User: The target is thioredoxin: MVEIFGFEGYNCKYCQNAKRLCEARKIPYIYIPVNDGVDENGRPVKIDSIIADIQDRAGVEVIATMPQIFYDGDYIGGFDEFRSFVVKNKING

The starting nanobody is: QVQLVETGGGLVQAGGSLRLSCAASGNIFSIEIMGWYRQAPGKQRELVAAIYSSGTTAYADSVQGRFTISRDNAKNAVYLQMNSLTPEDTAVYFCNAYARGAGPGGTRDYYWGQGTQVTVSS

Here is the predicted structure of the unmutated complex.
Amino acid sequence: MVEIFGFEGYNCKYCQNAKRLCEARKIPYIYIPVNDGVDENGRPVKIDSIIADIQDRAGVEVIATMPQIFYDGDYIGGFDEFRSFVVKNKING
Amino acid sequence: QVQLVETGGGLVQAGGSLRLSCAASGNIFSIEIMGWYRQAPGKQRELVAAIYSSGTTAYADSVQGRFTISRDNAKNAVYLQMNSLTPEDTAVYFCNAYARGAGPGGTRDYYWGQGTQVTVSS
């Protein structure tokens, strides 16, 4: 199962690409928004507890990009890492 | 605030069944996603099953066909029916919810229960 952490109500091309890849290959996934809307400048208002959970699970100090993707509990990375992982390991639903 | 309480864990022999329950309480506007995670000693926490408010579900491959997640929206509760248990299912099981608190200052957040131990003996 895939966990996709990404933005909601904000244009995130790679977040949408991750969902589409899962749908095309019939990979079971959930999408977990990491923000509670956007601020007056259109920037996502990040949910600190979710960001901290990702940092802890991934073993990283900084999350610079979205999405952040886990497969069966293991940290994969962003969309490029996920696409490569899916192709290399021949993951399908 | 939203609070989650799990029940139904325990010791069971291999091949047996358990039903986990989790009730959300507090000042709740909506609960979009509920799920069950598990963590075995020395392993990372993994998502076992999730259910959207719509009733759409997702399962980990390791539990597909053995576990069933269900949801009672009126009670703000989620259940995990676990059948054909094996020692590899031994873990602490955590209830999780993506929810919004009620009221004008209510925000969306990711809430966790305290966990309930499931032990499957061979």

Reply: All structures and binding changes here are computed predictions, not measurements.

User: Numbering each chain sequentially, the first candidate pairs Y52M in the binder's CDR2 with Y110F in CDR3. Y52 rests against target I30 and hydrogen-bonds to the backbone of target Y31, while Y110 contacts target I32 and I50. What happens?

Reply: The ranking hardly moves, so the start remains the running best. M52 keeps I30 but loses the hydrogen bond, and F110 adds target F5. Binder Y98 gains contact with I32 and a hydrogen bond to the backbone of target P33, while binder R108 loses its backbone bond to target D36. Gains and losses may cancel.

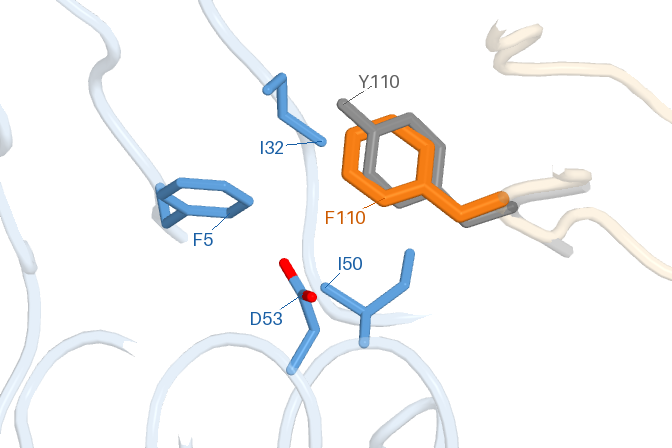
Y110F is shown with the old side chain gray, the new one orange, and target F5, I32, I50 and D53 blue. Here and below, any dashes link polar atoms that lie close in one sampled model; the text counts only contacts that most of the models share.

User: Binder T107, in CDR3, only grazes target D36. What does T107K do?

Reply: Computed binding stays about level, and the mutation is dropped. Binder I33 picks up target I30, but the lysine still just brushes D36, apparently making no use of their opposite charges.

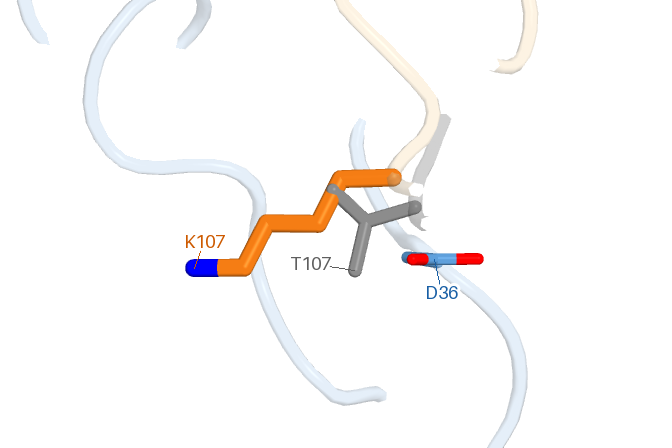
T107K is shown beside target D36.

User: What about Y52S, at the binder tyrosine that meets target I30 and Y31?

Reply: It ranks far lower than the running best, and no reliable bound arrangement emerges. Serine is probably too short to cover I30, which both tyrosine and methionine reach.

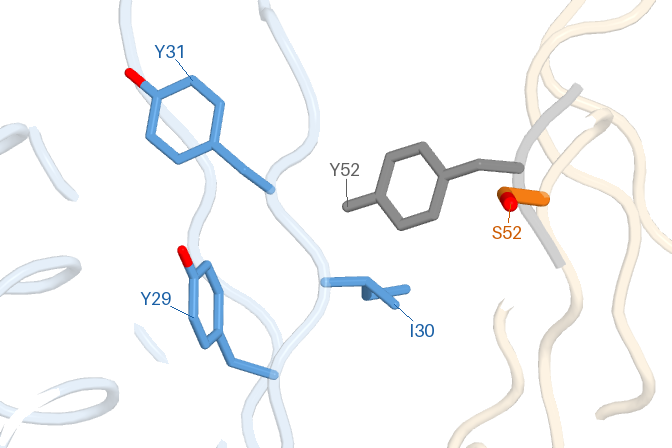
Y52S appears with target Y29, I30 and Y31.

User: The next candidate combines A58I and R108F. Binder A58, in CDR2, touches target M1. R108, in CDR3, forms a salt bridge with target E8 and a backbone hydrogen bond to target D36.

Reply: The pair is predicted to impair binding severely, leaving the binder's placement uncertain. Phenylalanine cannot form the salt bridge, and isoleucine may crowd its surroundings, but the two effects cannot be separated.

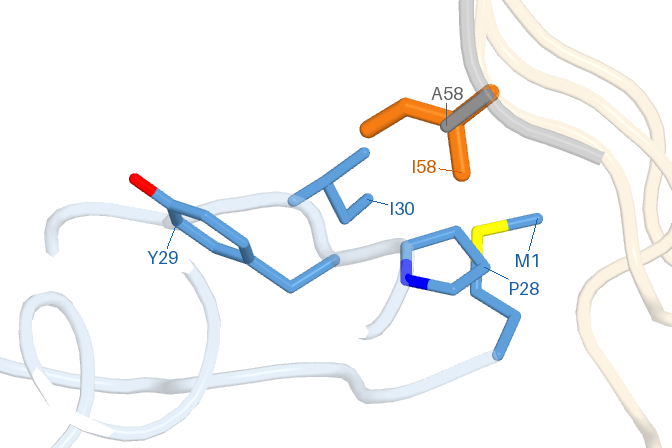
A58I is laid onto the earlier design's pose near target M1, P28, Y29 and I30.

User: Binder A50, in CDR2, lies against target I30. How does A50Y fare?

Reply: It is far inferior by the score. There is no trustworthy pose to inspect, but a tyrosine ring plausibly cannot fit where a methyl group meets the target.

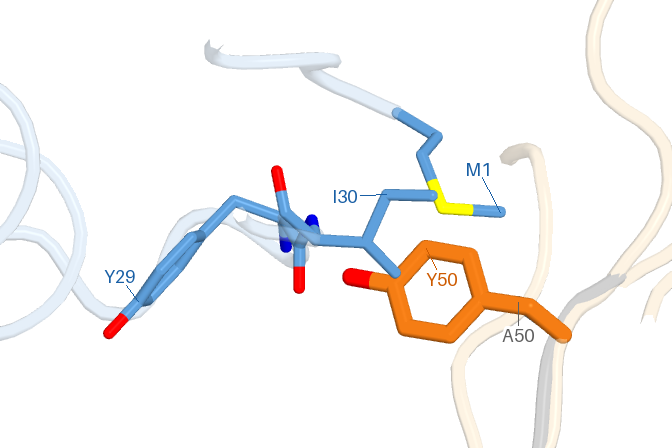
A50Y is overlaid on the earlier design's pose with target M1, Y29 and I30.

User: And Y98H, where the binder's CDR3 tyrosine leans on target P33 and I50?

Reply: Computed binding goes down sharply, and the complex cannot be modelled with confidence. The smaller, more polar histidine is likely a poor partner for those nonpolar side chains.

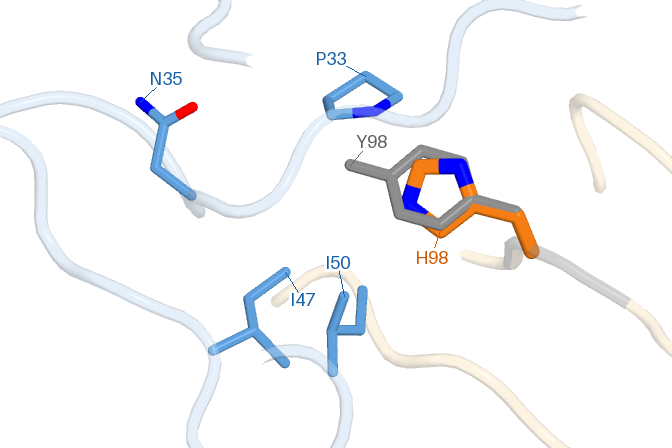
Y98H is placed on the earlier design's pose among target P33, N35, I47 and I50.

User: What if binder A58, which contacts target M1, is mutated alone, as A58V?

Reply: It ranks about even with the start, which remains the running best. Valine keeps M1 and reaches target P28 and Y29, so there seems to be room for it, though the extra contacts bring no clear benefit.

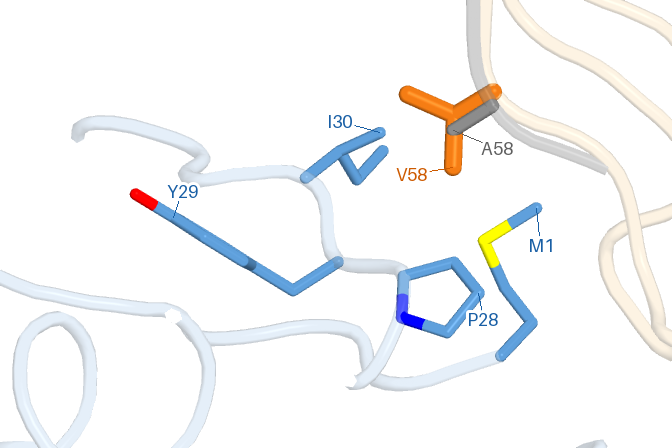
A58V is drawn with target M1, P28, Y29 and I30.

User: R108K changes the binder arginine that pairs with target E8 and bonds through its backbone to target D36. What is the result?

Reply: The modelled interface improves, and this candidate becomes the running best. K108 preserves both interactions and also settles against D36. Lysine's slimmer tip may fit this acidic patch better while supplying the same charge.

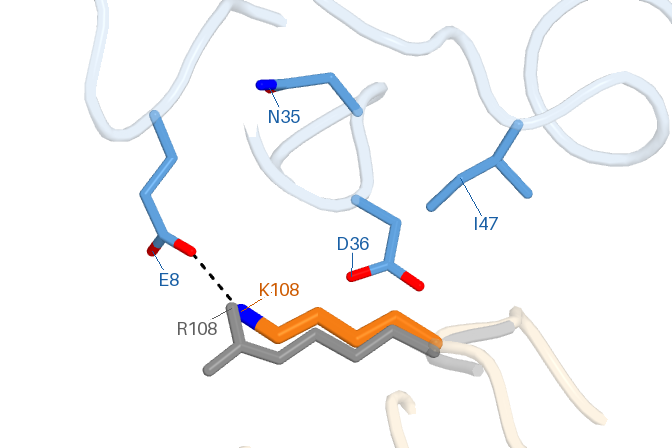
R108K is shown among target E8, N35, D36 and I47.

User: On that background come Y52D and Y59K, both in CDR2. Binder Y52 engages target I30 and Y31, whereas Y59 only skims target M1 and P28.

Reply: This candidate ranks much lower. D52 holds no lasting contact with the target, and K59 stays marginal. Replacing a ring with a short, charged group beside nonpolar I30 is a likely cause, although Y59K may contribute.

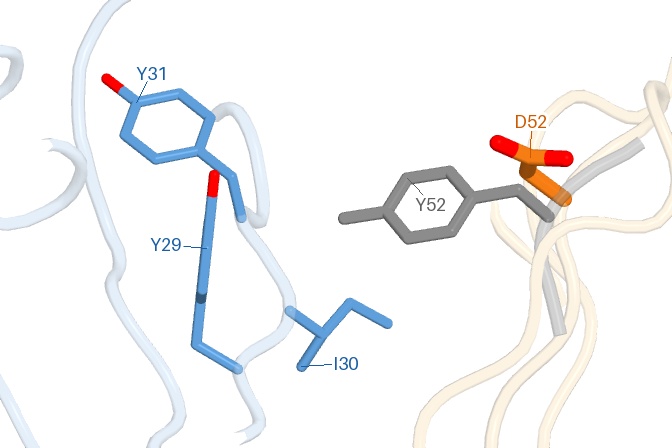
Y52D appears beside target Y29, I30 and Y31.

User: In the running best, binder Y110 sits against target F5, I32 and I50. What does Y110M give?

Reply: Computed binding goes up substantially, so M110 joins K108 in the running best. Methionine keeps I32 and I50 but gives up F5, and binder Y98 now reaches I32 too. A flexible, nonaromatic chain probably fits the two isoleucines better than a rigid ring does.

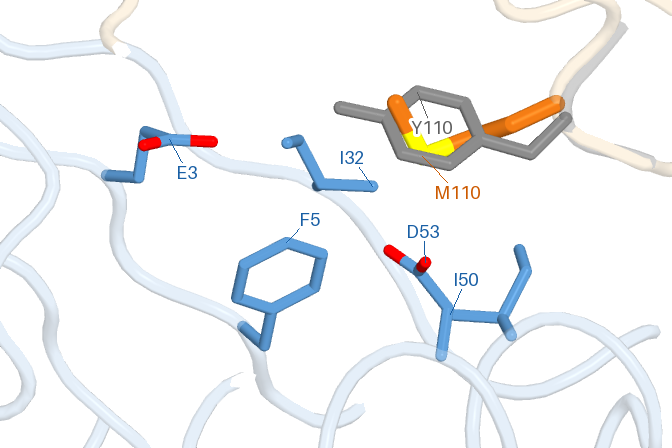
Y110M is drawn with target E3, F5, I32, I50 and D53.

User: How about A58F with T107G? Binder A58 meets target M1, and T107 lightly touches target D36.

Reply: The modelled interface deteriorates markedly. F58 spreads over target M1, P28, Y29 and I30, while G107 remains at the fringe of D36, so a broader footprint is no guarantee of improvement. The ring may strain the fit, or glycine may loosen CDR3.

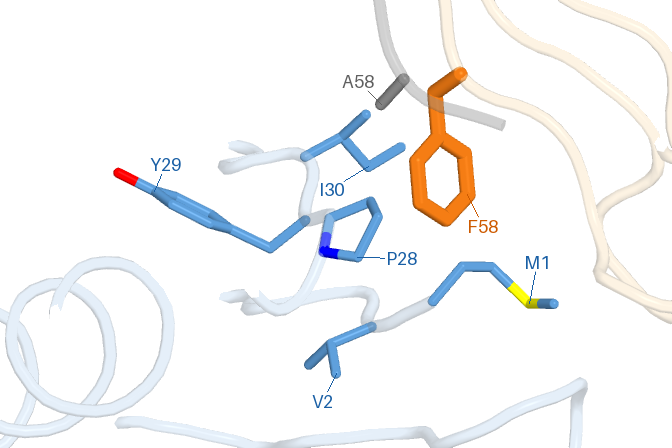
A58F is shown with target M1, V2, P28, Y29 and I30.

User: Another candidate carries I33T and D109A. Binder I33, in CDR1, scarcely reaches target Y31, and D109, in CDR3, hydrogen-bonds to target S49.

Reply: Together they are predicted to impair binding greatly, and no dependable pose results. Alanine's side chain cannot bond to S49, which may matter, but I33T could also disturb the binder's own packing.

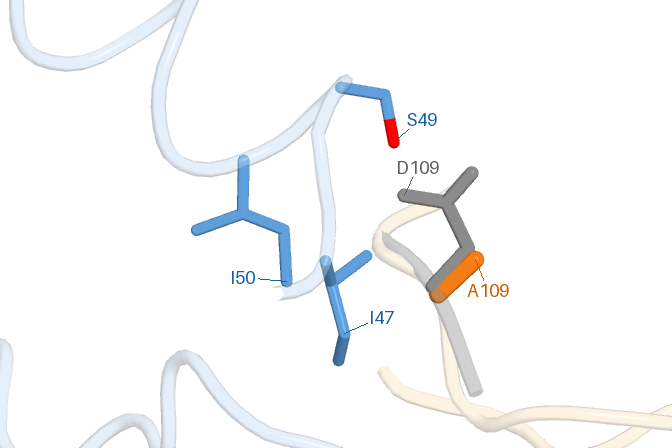
D109A is laid onto the earlier design's pose beside target I47, S49 and I50.

User: Binder Y59 has only glancing contact with target M1 and P28. What follows from Y59W?

Reply: It ranks far below the running best. Tryptophan touches the same residues just as faintly, so the contacts do not explain the drop.

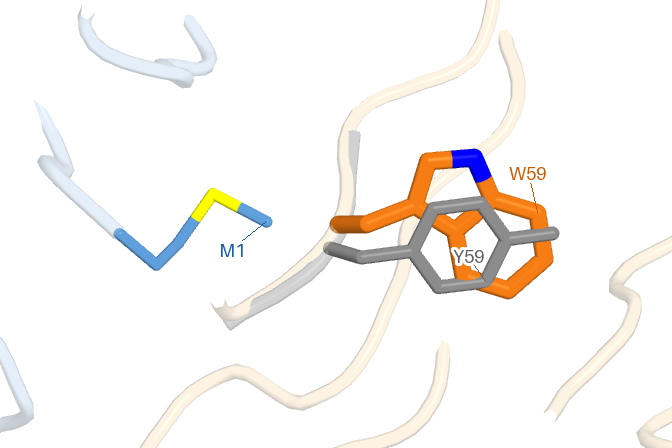
Y59W appears next to target M1.

User: And D109Y, replacing the binder aspartate that bonds to target S49?

Reply: Computed binding goes down steeply. Y109 lies against S49 without the hydrogen bond, and binder K108 gains contact with target I47. Packing apparently cannot substitute for the short, polar aspartate.

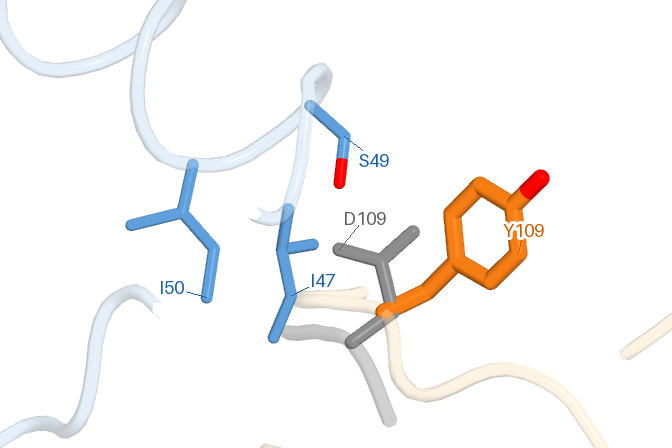
D109Y is drawn with target I47, S49 and I50.

User: What about G106A with M110L, both in CDR3? Binder G106 has no stable target partner, and M110 covers target I32 and I50.

Reply: The candidate is comparable by the score, and the running best stands. A106 just brushes target D36, and L110 retains both isoleucines, suggesting that another aliphatic side chain can serve here.

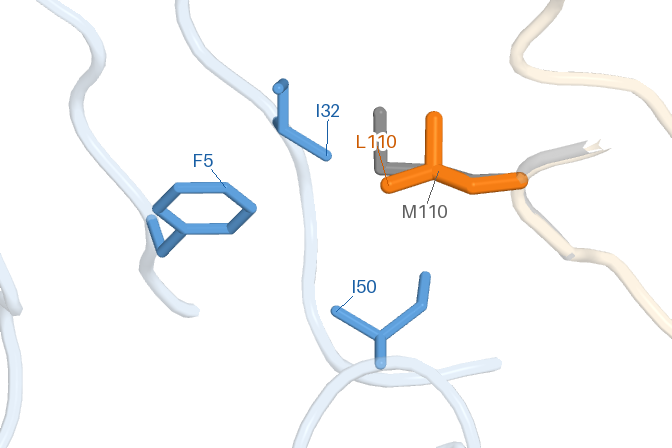
M110L is shown near target F5, I32 and I50.

User: T56D and Y59I both alter CDR2. Binder T56 makes no sustained target contact, and Y59 grazes target M1 and P28. How do they fare?

Reply: They are predicted to improve binding, and both enter the running best. D56 still has no regular partner, I59 remains peripheral, and binder A50 loses its contact with target I30. These contacts do not account for the gain, and neither mutation can be credited alone.

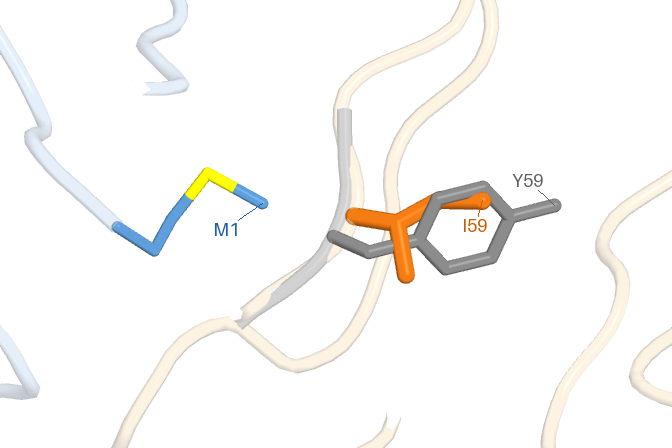
Y59I is drawn beside target M1.

User: Which design is best overall?

Reply: The one carrying T56D, Y59I, R108K and Y110M, which ranks far higher than the start and has a confidently predicted interface. Its sequence is: QVQLVETGGGLVQAGGSLRLSCAASGNIFSIEIMGWYRQAPGKQRELVAAIYSSGDTAIADSVQGRFTISRDNAKNAVYLQMNSLTPEDTAVYFCNAYARGAGPGGTKDMYWGQGTQVTVSS

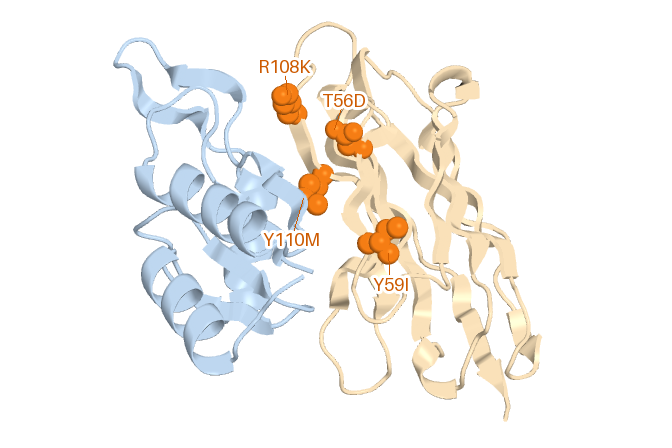
The whole final complex shows the target pale blue and the binder pale orange, with side chains that differ from the start as orange spheres.

User: What does this target want from a binder?

Reply: The predictions favor nonpolar cover for target I32, P33 and I50. That means tyrosine at binder position 98, which also bonds to the P33 backbone, and methionine or perhaps leucine at 110.

Around that patch, they favor matched polar groups: binder K108 pairs with target E8, and binder D109 bonds to target S49. The final model also has salt bridges from binder R100 and R45 to target D36 and D53, respectively, and a hydrogen bond from binder Y37 to target E3, though no candidate tests these three positions.

Toward target M1 and I30, binder L47 touches both, and binder A58 and A60 meet M1. Binder Y52 bonds to the backbone of target Y31, and that position seems to need a large, mostly nonpolar side chain. Small residues appear to suit binder positions 50 and 58, and D56 with I59 is favored as a pair.

On the binder, the predictions argue against tyrosine at 50 or 109, short polar residues at 52, tryptophan at 59 and histidine at 98. Going larger than valine at 58 or removing the positive charge at 108 also looks risky, though that evidence comes only from paired mutations.